Interviewer: We begin with two chains. The target is a peptidyl-prolyl cis-trans isomerase, possibly one domain of it: MSLELKAQKGDTVSVHYIGKFPGGKIFDTSMEKEAKSAGLYNAAREYRPLMVVLGTGKVIQGFDEALMGMKVNEEKEVVIPPEKAYGRSGTHPMAGKTLQFKLRVTNIKRP
Interviewer: The binder is a minibinder of 77 residues, and this is its starting sequence: MLERVKKFFQKMDKYQYEKELLPGISAAFLYELFEDQLEEQKEELSDEELIELLVEFLKFFGFDVDFDEVYDFVFNQ

This is the structural model for those sequences.
Amino acid sequence: MSLELKAQKGDTVSVHYIGKFPGGKIFDTSMEKEAKSAGLYNAAREYRPLMVVLGTGKVIQGFDEALMGMKVNEEKEVVIPPEKAYGRSGTHPMAGKTLQFKLRVTNIKRP
Amino acid sequence: MLERVKKFFQKMDKYQYEKELLPGISAAFLYELFEDQLEEQKEELSDEELIELLVEFLKFFGFDVDFDEVYDFVFNQ
Repeated sequence: MSLELKAQKGDTVSVHYIGKFPGGKIFDTSMEKEAKSAGLYNAAREYRPLMVVLGTGKVIQGFDEALMGMKVNEEKEVVIPPEKAYGRSGTHPMAGKTLQFKLRVTNIKRP
Repeated sequence: MLERVKKFFQKMDKYQYEKELLPGISAAFLYELFEDQLEEQKEELSDEELIELLVEFLKFFGFDVDFDEVYDFVFNQ
């Protein structure tokens, strides 16, 4: 019996992430320290957890699916194929790419 | 100069792109992609040629920009 919230459709989830290619090259992160280490730091950017409402179509499908069922402070690493990421083709810089995400949920807010 | 181009990319990272699926990509990574395209050039580009290439790059990735807008930011800022 668990009294902890598990993320579900409709929840607002706050999540830190590291997005990388299978070879380890990082293309984005929500964490300042990781951005600096990867050479991606942008002083104009506010580094904080990404806030998303699950199941609303605002996140790539694989990211949304990965967050379902996660608890606060849980970490998860996922591999997302292109069809569940930014598409097999198209104009997005990441189209056609298999992506890896390291995730850590920092908060869950249920309506 | 490329430093001003880099600053242009940094300002873009500050804005949430309304129709782009989250999570997005870091502006620094997008700049690296552009820089790689520049390294494929066999000859040095004029300032105007550089901005033309940058505008084409940005339009390819769905950004709504034009030459004068980008030129002014890079060279008149």
Interviewer: Where do they meet?

Designer: On the target, a greasy patch includes Tyr17, Phe27, Leu50, Val59, Phe63 and Phe101. Basic Lys25 and Arg45 lie near it, and His92, Pro93 and Met94 form a further surface. The binder brings three helices and the loop between the first two. In helix 1, its Asp13 pairs with target Arg45. In the loop, Leu22 and Pro23 meet the greasy patch, and Ser26 bonds with Phe27 and Asp28. In helix 2, Phe29 and Glu32 reach Lys25, while Phe61 in helix 3 covers His92 and Pro93. All of this, structures and binding outcomes alike, is computed rather than measured, and may be wrong.

Interviewer: The first edit is L22G, in the loop. I would like to know how this variant compares with the running best, which is still the starting design, in its affinity for the target.

Designer: The prediction has it matching the running best closely, so the starting design stays. Leu22 packs on target Leu50 and Val59, and its backbone pairs with Lys58 and Ile60. Gly22 only grazes that strip. Elsewhere, the binder's Tyr17 gains a hydrogen bond to the backbone of target Arg48, which may offset the lost greasy contact.

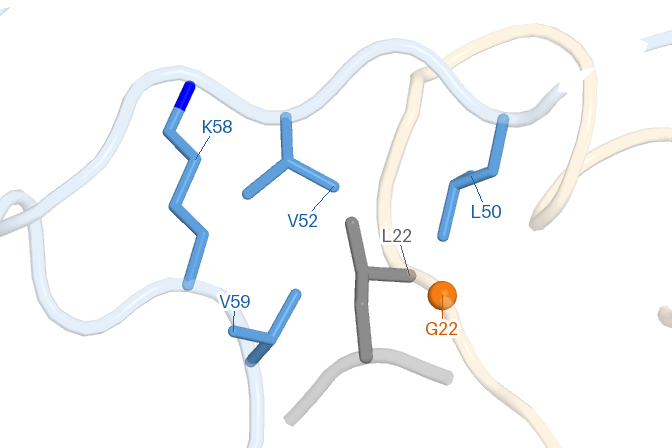
L22G in close-up, with the old side chain in gray, the new residue in orange and target residues Leu50, Val52, Lys58 and Val59 in blue. The close-ups each come from a single predicted structure, whose polar contacts are dashed; some don't hold up in repeat predictions, and the text doesn't count them.

Interviewer: Now L22G returns with E18D, near the end of helix 1, and F29T, in helix 2. True or false: this variant would outperform the running best in binding the target.

Designer: True, and by a large predicted margin, so it becomes the running best. Phe29 packs on target Phe21, Lys25 and Phe27. Thr29 keeps the two phenylalanines, and its side chain hydrogen-bonds to the backbone of Phe27. Asp18 merely skims Arg48. L22G alone makes no real difference, so the gain seems to need at least one of the other edits, but nothing here separates them.

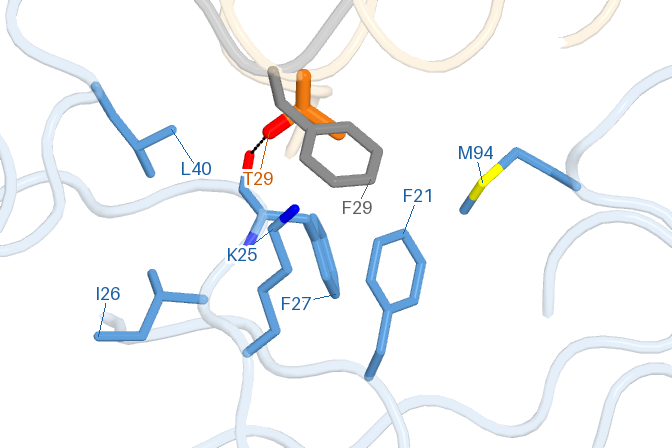
F29T in close-up, beside target residues Phe21, Lys25, Ile26, Phe27, Leu40 and Met94.

Interviewer: Next is Q37R, further along helix 2. Would it leave the binder binding the target any differently from the running best?

Designer: No, essentially no differently, by the prediction, and the edit is not kept. Gln37 lightly touches target Thr91 and Pro93. Arg37 hydrogen-bonds to the backbone of Thr91, but that single polar contact probably adds little.

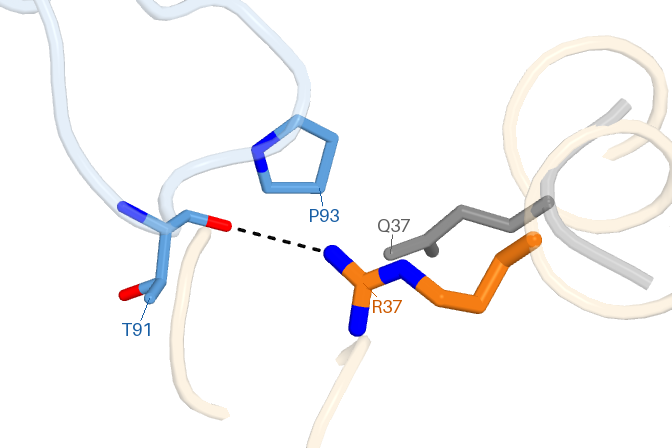
Q37R in close-up, next to target residues Thr91 and Pro93.

Interviewer: Judge the variant with I25H in the loop and E32G in helix 2: does binding to the target drop?

Designer: Yes, it is predicted to drop sharply, and the running best stands. There, Ile25 packs on target Tyr86 and Met94, while Glu32 forms a salt bridge with Lys25. The model finds no dependable placement for the variant, so its new contacts can't be read. Losing a greasy side chain and a charge pair together may be the cause, though the blame can't be divided.

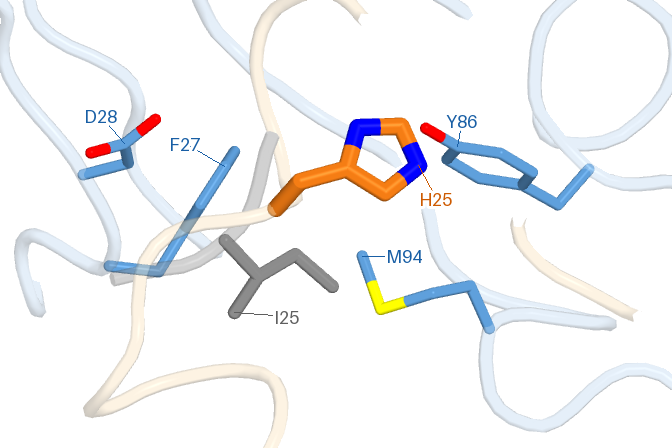
I25H in close-up, with target residues Phe27, Asp28, Tyr86 and Met94.

Interviewer: Then S26R in the loop, L33V in helix 2 and F61W in helix 3, all at once. How does this variant compare with the running best in its affinity for the target?

Designer: It falls far short in the prediction, and nothing is carried forward. In the running best, Ser26 sits against target Asp28 and Leu40 and bonds with Phe27 and Asp28, while Leu33 and Phe61 both cover Pro93 and Met94. With the edits, the binder's position becomes uncertain. Arginine is much larger than serine and could crowd that spot, but any of the three edits might be responsible.

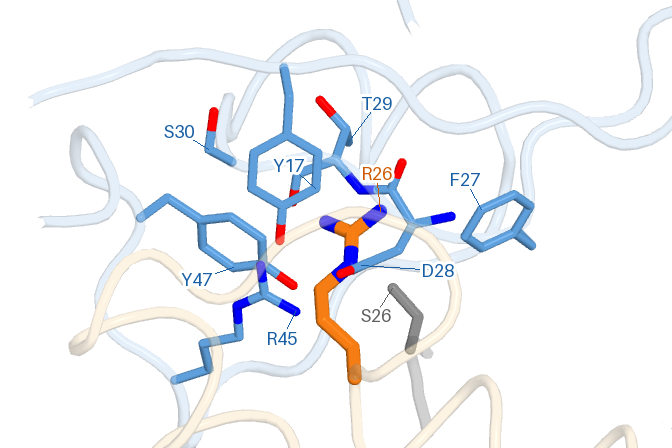
S26R, with the variant laid onto the earlier design's pose, near target residues Tyr17, Phe27, Asp28, Thr29, Ser30, Arg45 and Tyr47.

Interviewer: A single edit now, Y17F, in helix 1. True or false: the variant would outperform the running best.

Designer: False, it is predicted to do far worse, so Tyr17 stays. The binder's Tyr17 packs on target Tyr17, Arg45, Arg48 and Leu50, and its side chain hydrogen-bonds to the backbones of Arg48 and Leu50. Phenylalanine has the ring but not the hydroxyl, so those side-chain bonds are probably what is missed. The variant's own pose is too uncertain to confirm it.

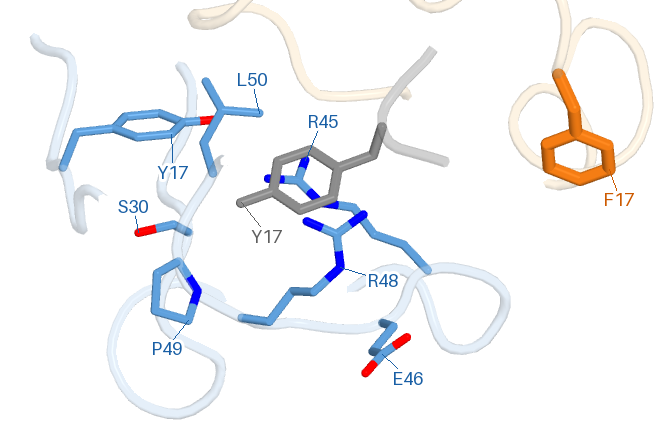
Y17F, with the variant laid onto the earlier design's pose, near target residues Tyr17, Ser30, Arg45, Glu46, Arg48, Pro49 and Leu50.

Interviewer: Next, I25P in the loop together with F60A in helix 3. Would the pair leave the binder binding any differently from the running best?

Designer: Yes, more strongly, according to the prediction, and the pair joins the running best. Pro25 keeps target Met94 but gives up Tyr86. Ala60 also lets go of Tyr86, stays on His92 and adds a backbone hydrogen bond to it. Ser26 gains a bond to Arg45. Proline's rigidity may help hold the loop, but the two edits are not tested apart.

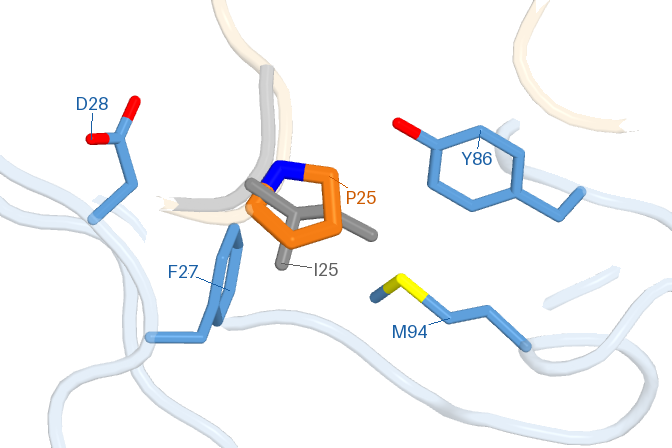
I25P in close-up, with target residues Phe27, Asp28, Tyr86 and Met94.

Interviewer: Judge E32Y in helix 2 with F61E in helix 3: does binding to the target drop?

Designer: Yes, it drops a long way in the prediction, and both edits are left out. Glu32 has a salt bridge with target Lys25, which Tyr32 replaces with a passing touch. Phe61 packs on His92, Pro93 and Met94, whereas Glu61 keeps Pro93 and bonds to His92. The likely cost is a lost charge pair plus an acid on a largely greasy surface, in unknown proportions.

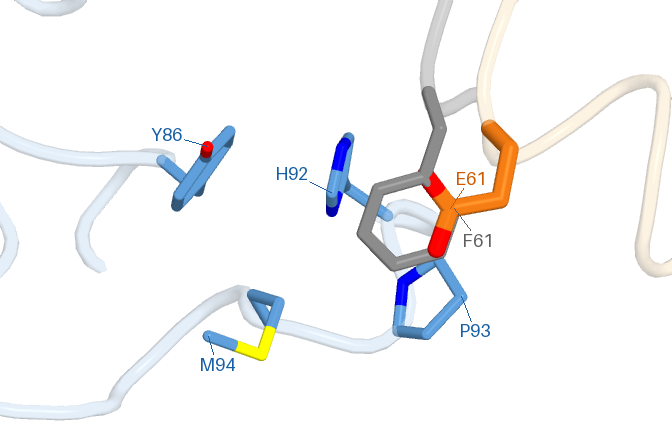
F61E in close-up, with target residues Tyr86, His92, Pro93 and Met94.

Interviewer: D13W, in helix 1, comes alone. How does it compare with the running best in predicted affinity?

Designer: It falls short, so Asp13 remains. Asp13 hydrogen-bonds to target Asn42 and forms a salt bridge with Arg45. Trp13 still lies against Arg45 but has no charge to offer, which plausibly explains the loss.

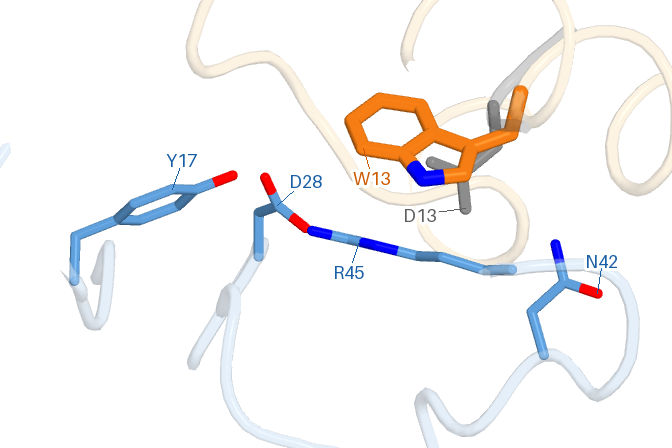
D13W in close-up, with target residues Tyr17, Asp28, Asn42 and Arg45.

Interviewer: Now P25V in the loop, L33E in helix 2 and F61Q in helix 3. True or false: this variant would outperform the running best.

Designer: False, it would underperform badly, if the prediction holds. The running best is unchanged. Val25 still packs on target Met94, as Pro25 does. Glu33 trades Met94 for Pro93, and Gln61 keeps only Pro93 out of His92, Pro93 and Met94. Two polar side chains replacing greasy ones is a reasonable suspicion, but P25V can't be cleared.

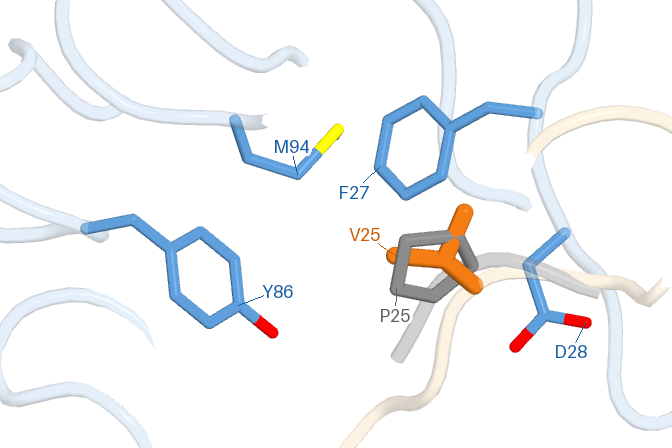
P25V in close-up, with target residues Phe27, Asp28, Tyr86 and Met94.

Interviewer: Then K14Y in helix 1, with G22D and P23W in the loop. Would they leave the binder binding any differently from the running best?

Designer: Yes, more weakly, the prediction says, and none is kept. Tyr14 loses Lys14's contact with target Ala44. Asp22 pairs with Lys58 through its backbone, and Trp23 touches more of the greasy patch than Pro23 does, even bonding to target Tyr17. Yet Asp13 loses its bond to Asn42. Perhaps the bulky tryptophan shifts its neighbors, but the contacts don't settle it.

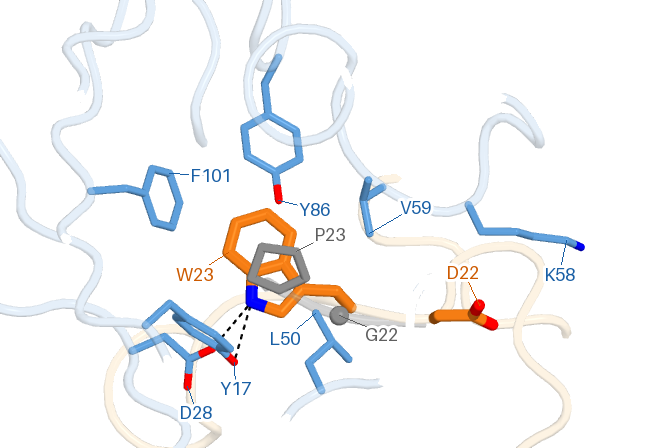
P23W and G22D in close-up, with target residues Tyr17, Asp28, Leu50, Lys58, Val59, Tyr86 and Phe101.

Interviewer: E20N sits in the loop just after helix 1. Judge the variant: does binding to the target drop?

Designer: No, it climbs in the prediction, and E20N enters the running best. Glu20 has a salt bridge with target Arg48, and its side chain bonds to the backbone of Met51. Asn20 gives up the charge pair but still hydrogen-bonds to both places, and it packs on Leu50 as well as Met51. That extra packing may help, though the contacts alone hardly explain the gain.

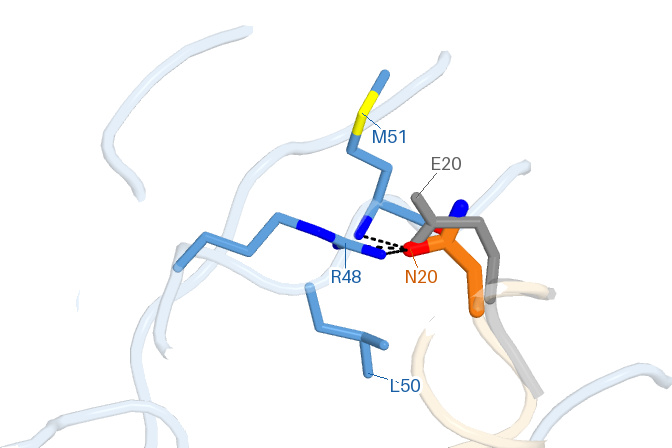
E20N in close-up, with target residues Arg48, Leu50 and Met51.

Interviewer: Three together: D13E and Y17S in helix 1, and N20R in the loop. How does the variant compare with the running best in affinity?

Designer: It is predicted to match it closely, so the running best stays as it is. Glu13 keeps the bond to target Asn42 and the salt bridge with Arg45. Ser17 loses the tyrosine's contacts and reaches the backbone of Met51 instead, while Arg20 only brushes Lys58. In the loop, Leu21 now packs on Val59 and Ile60, and Gly22 pairs with Lys58. Those new contacts may make up for the losses, so Tyr17 looks replaceable in some settings.

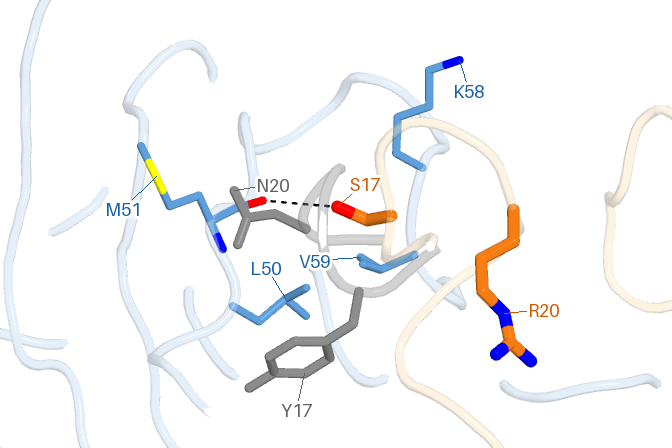
Y17S and N20R, with the old binder laid onto the new pose, near target residues Leu50, Met51, Lys58 and Val59.

Interviewer: D13N in helix 1, E32K in helix 2 and F57N in helix 3. True or false: this variant would outperform the running best.

Designer: False, it would do far worse by the prediction, and no edit is kept. Asn13 barely meets target Asn42 and Arg45, without the salt bridge. Lys32 loses Glu32's pairing with Lys25 and finds no lasting partner. Asn57 still packs on Pro93, as Phe57 does. Removing two acids that face basic residues fits the fall, though the shares are unknown.

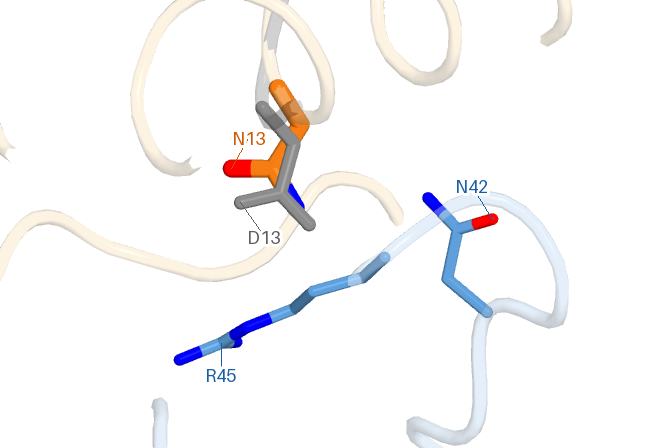
D13N in close-up, with target residues Asn42 and Arg45.

Interviewer: Now L2R, near the start of helix 1, and Y17E, later in the same helix. Would they leave the binder binding any differently from the running best?

Designer: Yes, much more weakly, by the prediction, and both are dropped. Residue 2 has no lasting target contact before or after. Glu17 only grazes target Ala44, losing everything Tyr17 holds around Arg45, Arg48 and Leu50, and Asp13 loses its salt bridge with Arg45. The missing tyrosine contacts are the likelier cause, although L2R isn't tested alone.

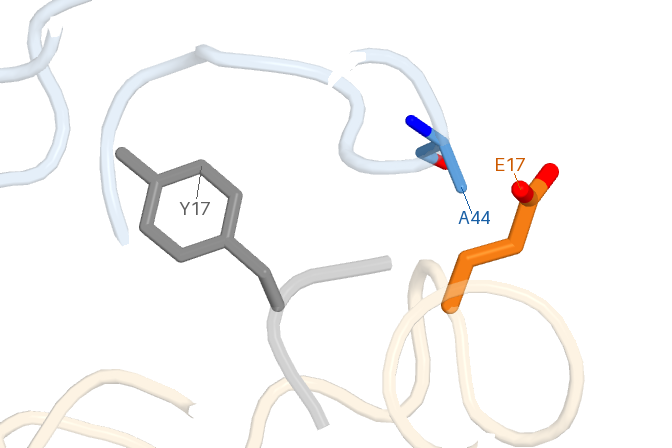
Y17E, with the old binder laid onto the new pose, near target residue Ala44.

Interviewer: Y17E again, this time with L30M in helix 2. Judge the variant: does binding to the target drop?

Designer: Yes, it drops in the prediction, and the running best holds. Here Glu17 forms salt bridges with target Arg45 and Arg48, but it loses target Tyr17 and Leu50. Residue 30 makes no steady contact either way. It seems the new charge pairs don't make up for the aromatic ring.

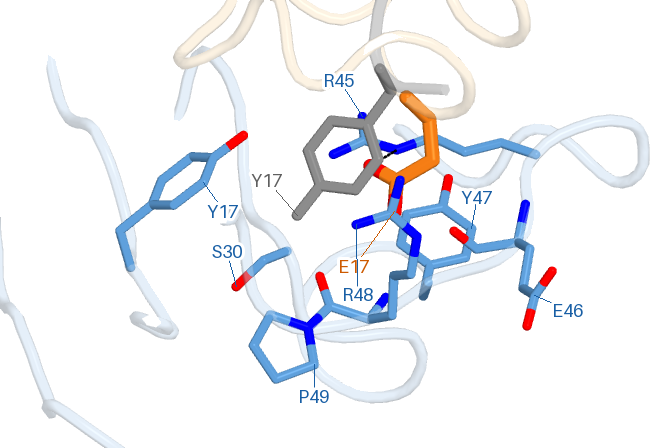
Y17E in close-up, with target residues Tyr17, Ser30, Arg45, Glu46, Tyr47, Arg48 and Pro49.

Interviewer: L21G in the loop, with T29L and E32G in helix 2. How does this variant compare with the running best in its affinity for the target?

Designer: It falls far short in the prediction, so none is adopted. Gly21 gives up Leu21's packing on target Lys58. Leu29 stays on Phe21 but loses Phe27, including the bond to its backbone. Gly32 has no charge for Lys25. Each loss is a plausible contributor, and none can be singled out.

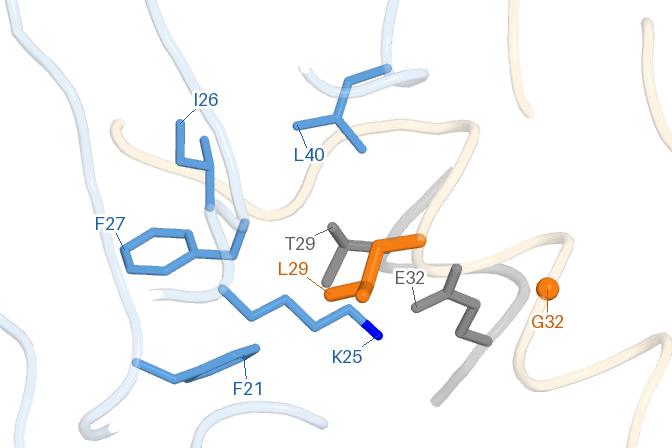
T29L and E32G in close-up, with target residues Phe21, Lys25, Ile26, Phe27 and Leu40.

Interviewer: D13E in helix 1, G22V in the loop and L33M in helix 2. True or false: this variant would outperform the running best.

Designer: False, the prediction is that it would underperform, and the running best stays. Glu13 keeps the bond to target Asn42 and the salt bridge with Arg45, though it comes close to Asp28, which has the same charge. Val22 just brushes Val59. Met33 holds Met94 and adds Pro93. The contacts give no clear reason for the loss.

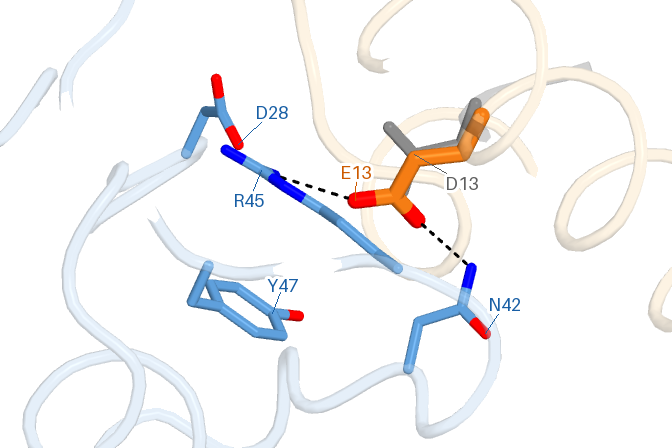
D13E in close-up, with target residues Asp28, Asn42, Arg45 and Tyr47.

Interviewer: Next come S26W in the loop, L33F in helix 2 and F57M in helix 3. Would they leave the binder binding any differently from the running best?

Designer: Yes, far more weakly, as predicted, and all three are left out. Ser26 bonds with target Phe27, Asp28 and Arg45 and packs on Leu40, while Trp26 only skims the first three. Phe33 swaps Met94 for Pro93, and Met57 loses Pro93. Tryptophan's bulk is a likely problem at 26, but the other edits may share the blame.

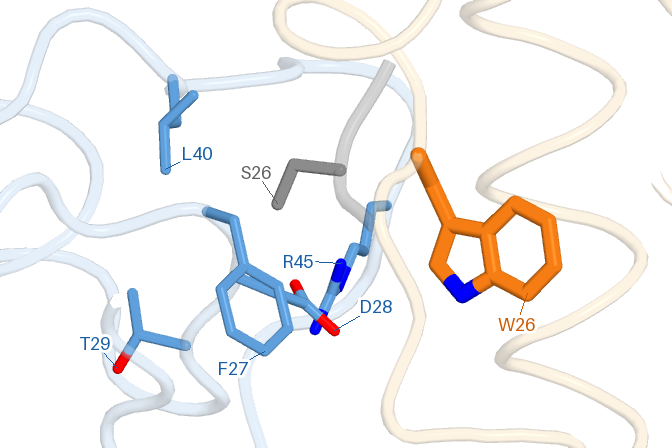
S26W in close-up, with target residues Phe27, Asp28, Thr29, Leu40 and Arg45.

Interviewer: So which design ends up best overall?

Designer: The one that took in E20N, predicted to bind far better than the start. It carries E18D, E20N, L22G, I25P, F29T and F60A: MLERVKKFFQKMDKYQYDKNLGPGPSAATLYELFEDQLEEQKEELSDEELIELLVEFLKAFGFDVDFDEVYDFVFNQ

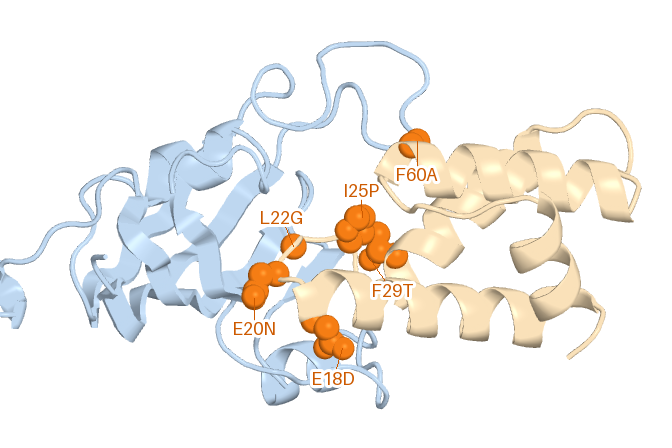
The whole final complex, with the target in pale blue, the binder in pale orange and the side chains that differ from the start as orange spheres.

Interviewer: What does this target want from a binder?

Designer: The predictions favor acids facing its basic residues. Asp13 serves Arg45. Glutamate there keeps the salt bridge with mixed results in company, while tryptophan alone does worse. Glu32 serves Lys25, and every variant that replaces it falls far behind, though always with other edits alongside.

At 17, they favor tyrosine, a ring with a hydroxyl. Phenylalanine alone fares far worse, and glutamate loses in both its combinations, but serine holds level in one, so the rule isn't absolute.

The loop seems to want small or compact residues: Gly22, Pro23, Pro25 and Ser26. Larger side chains at 23 and 26 appear only in losing sets. Asn20 beats glutamate on its own. Thr29 suits the spot by Phe21 and Phe27, although it arrived with other edits.

Against His92, Pro93 and Met94, keep Leu33, Phe57 and Phe61, with small Ala60 beside them. Polar replacements at 33, 57 and 61 all sit in losing sets, but so do other greasy ones, so shape may matter too. Above all, the predictions advise against giving up the acids at 13 and 32, putting bulk at 26, or assuming that more contacts mean stronger predicted binding.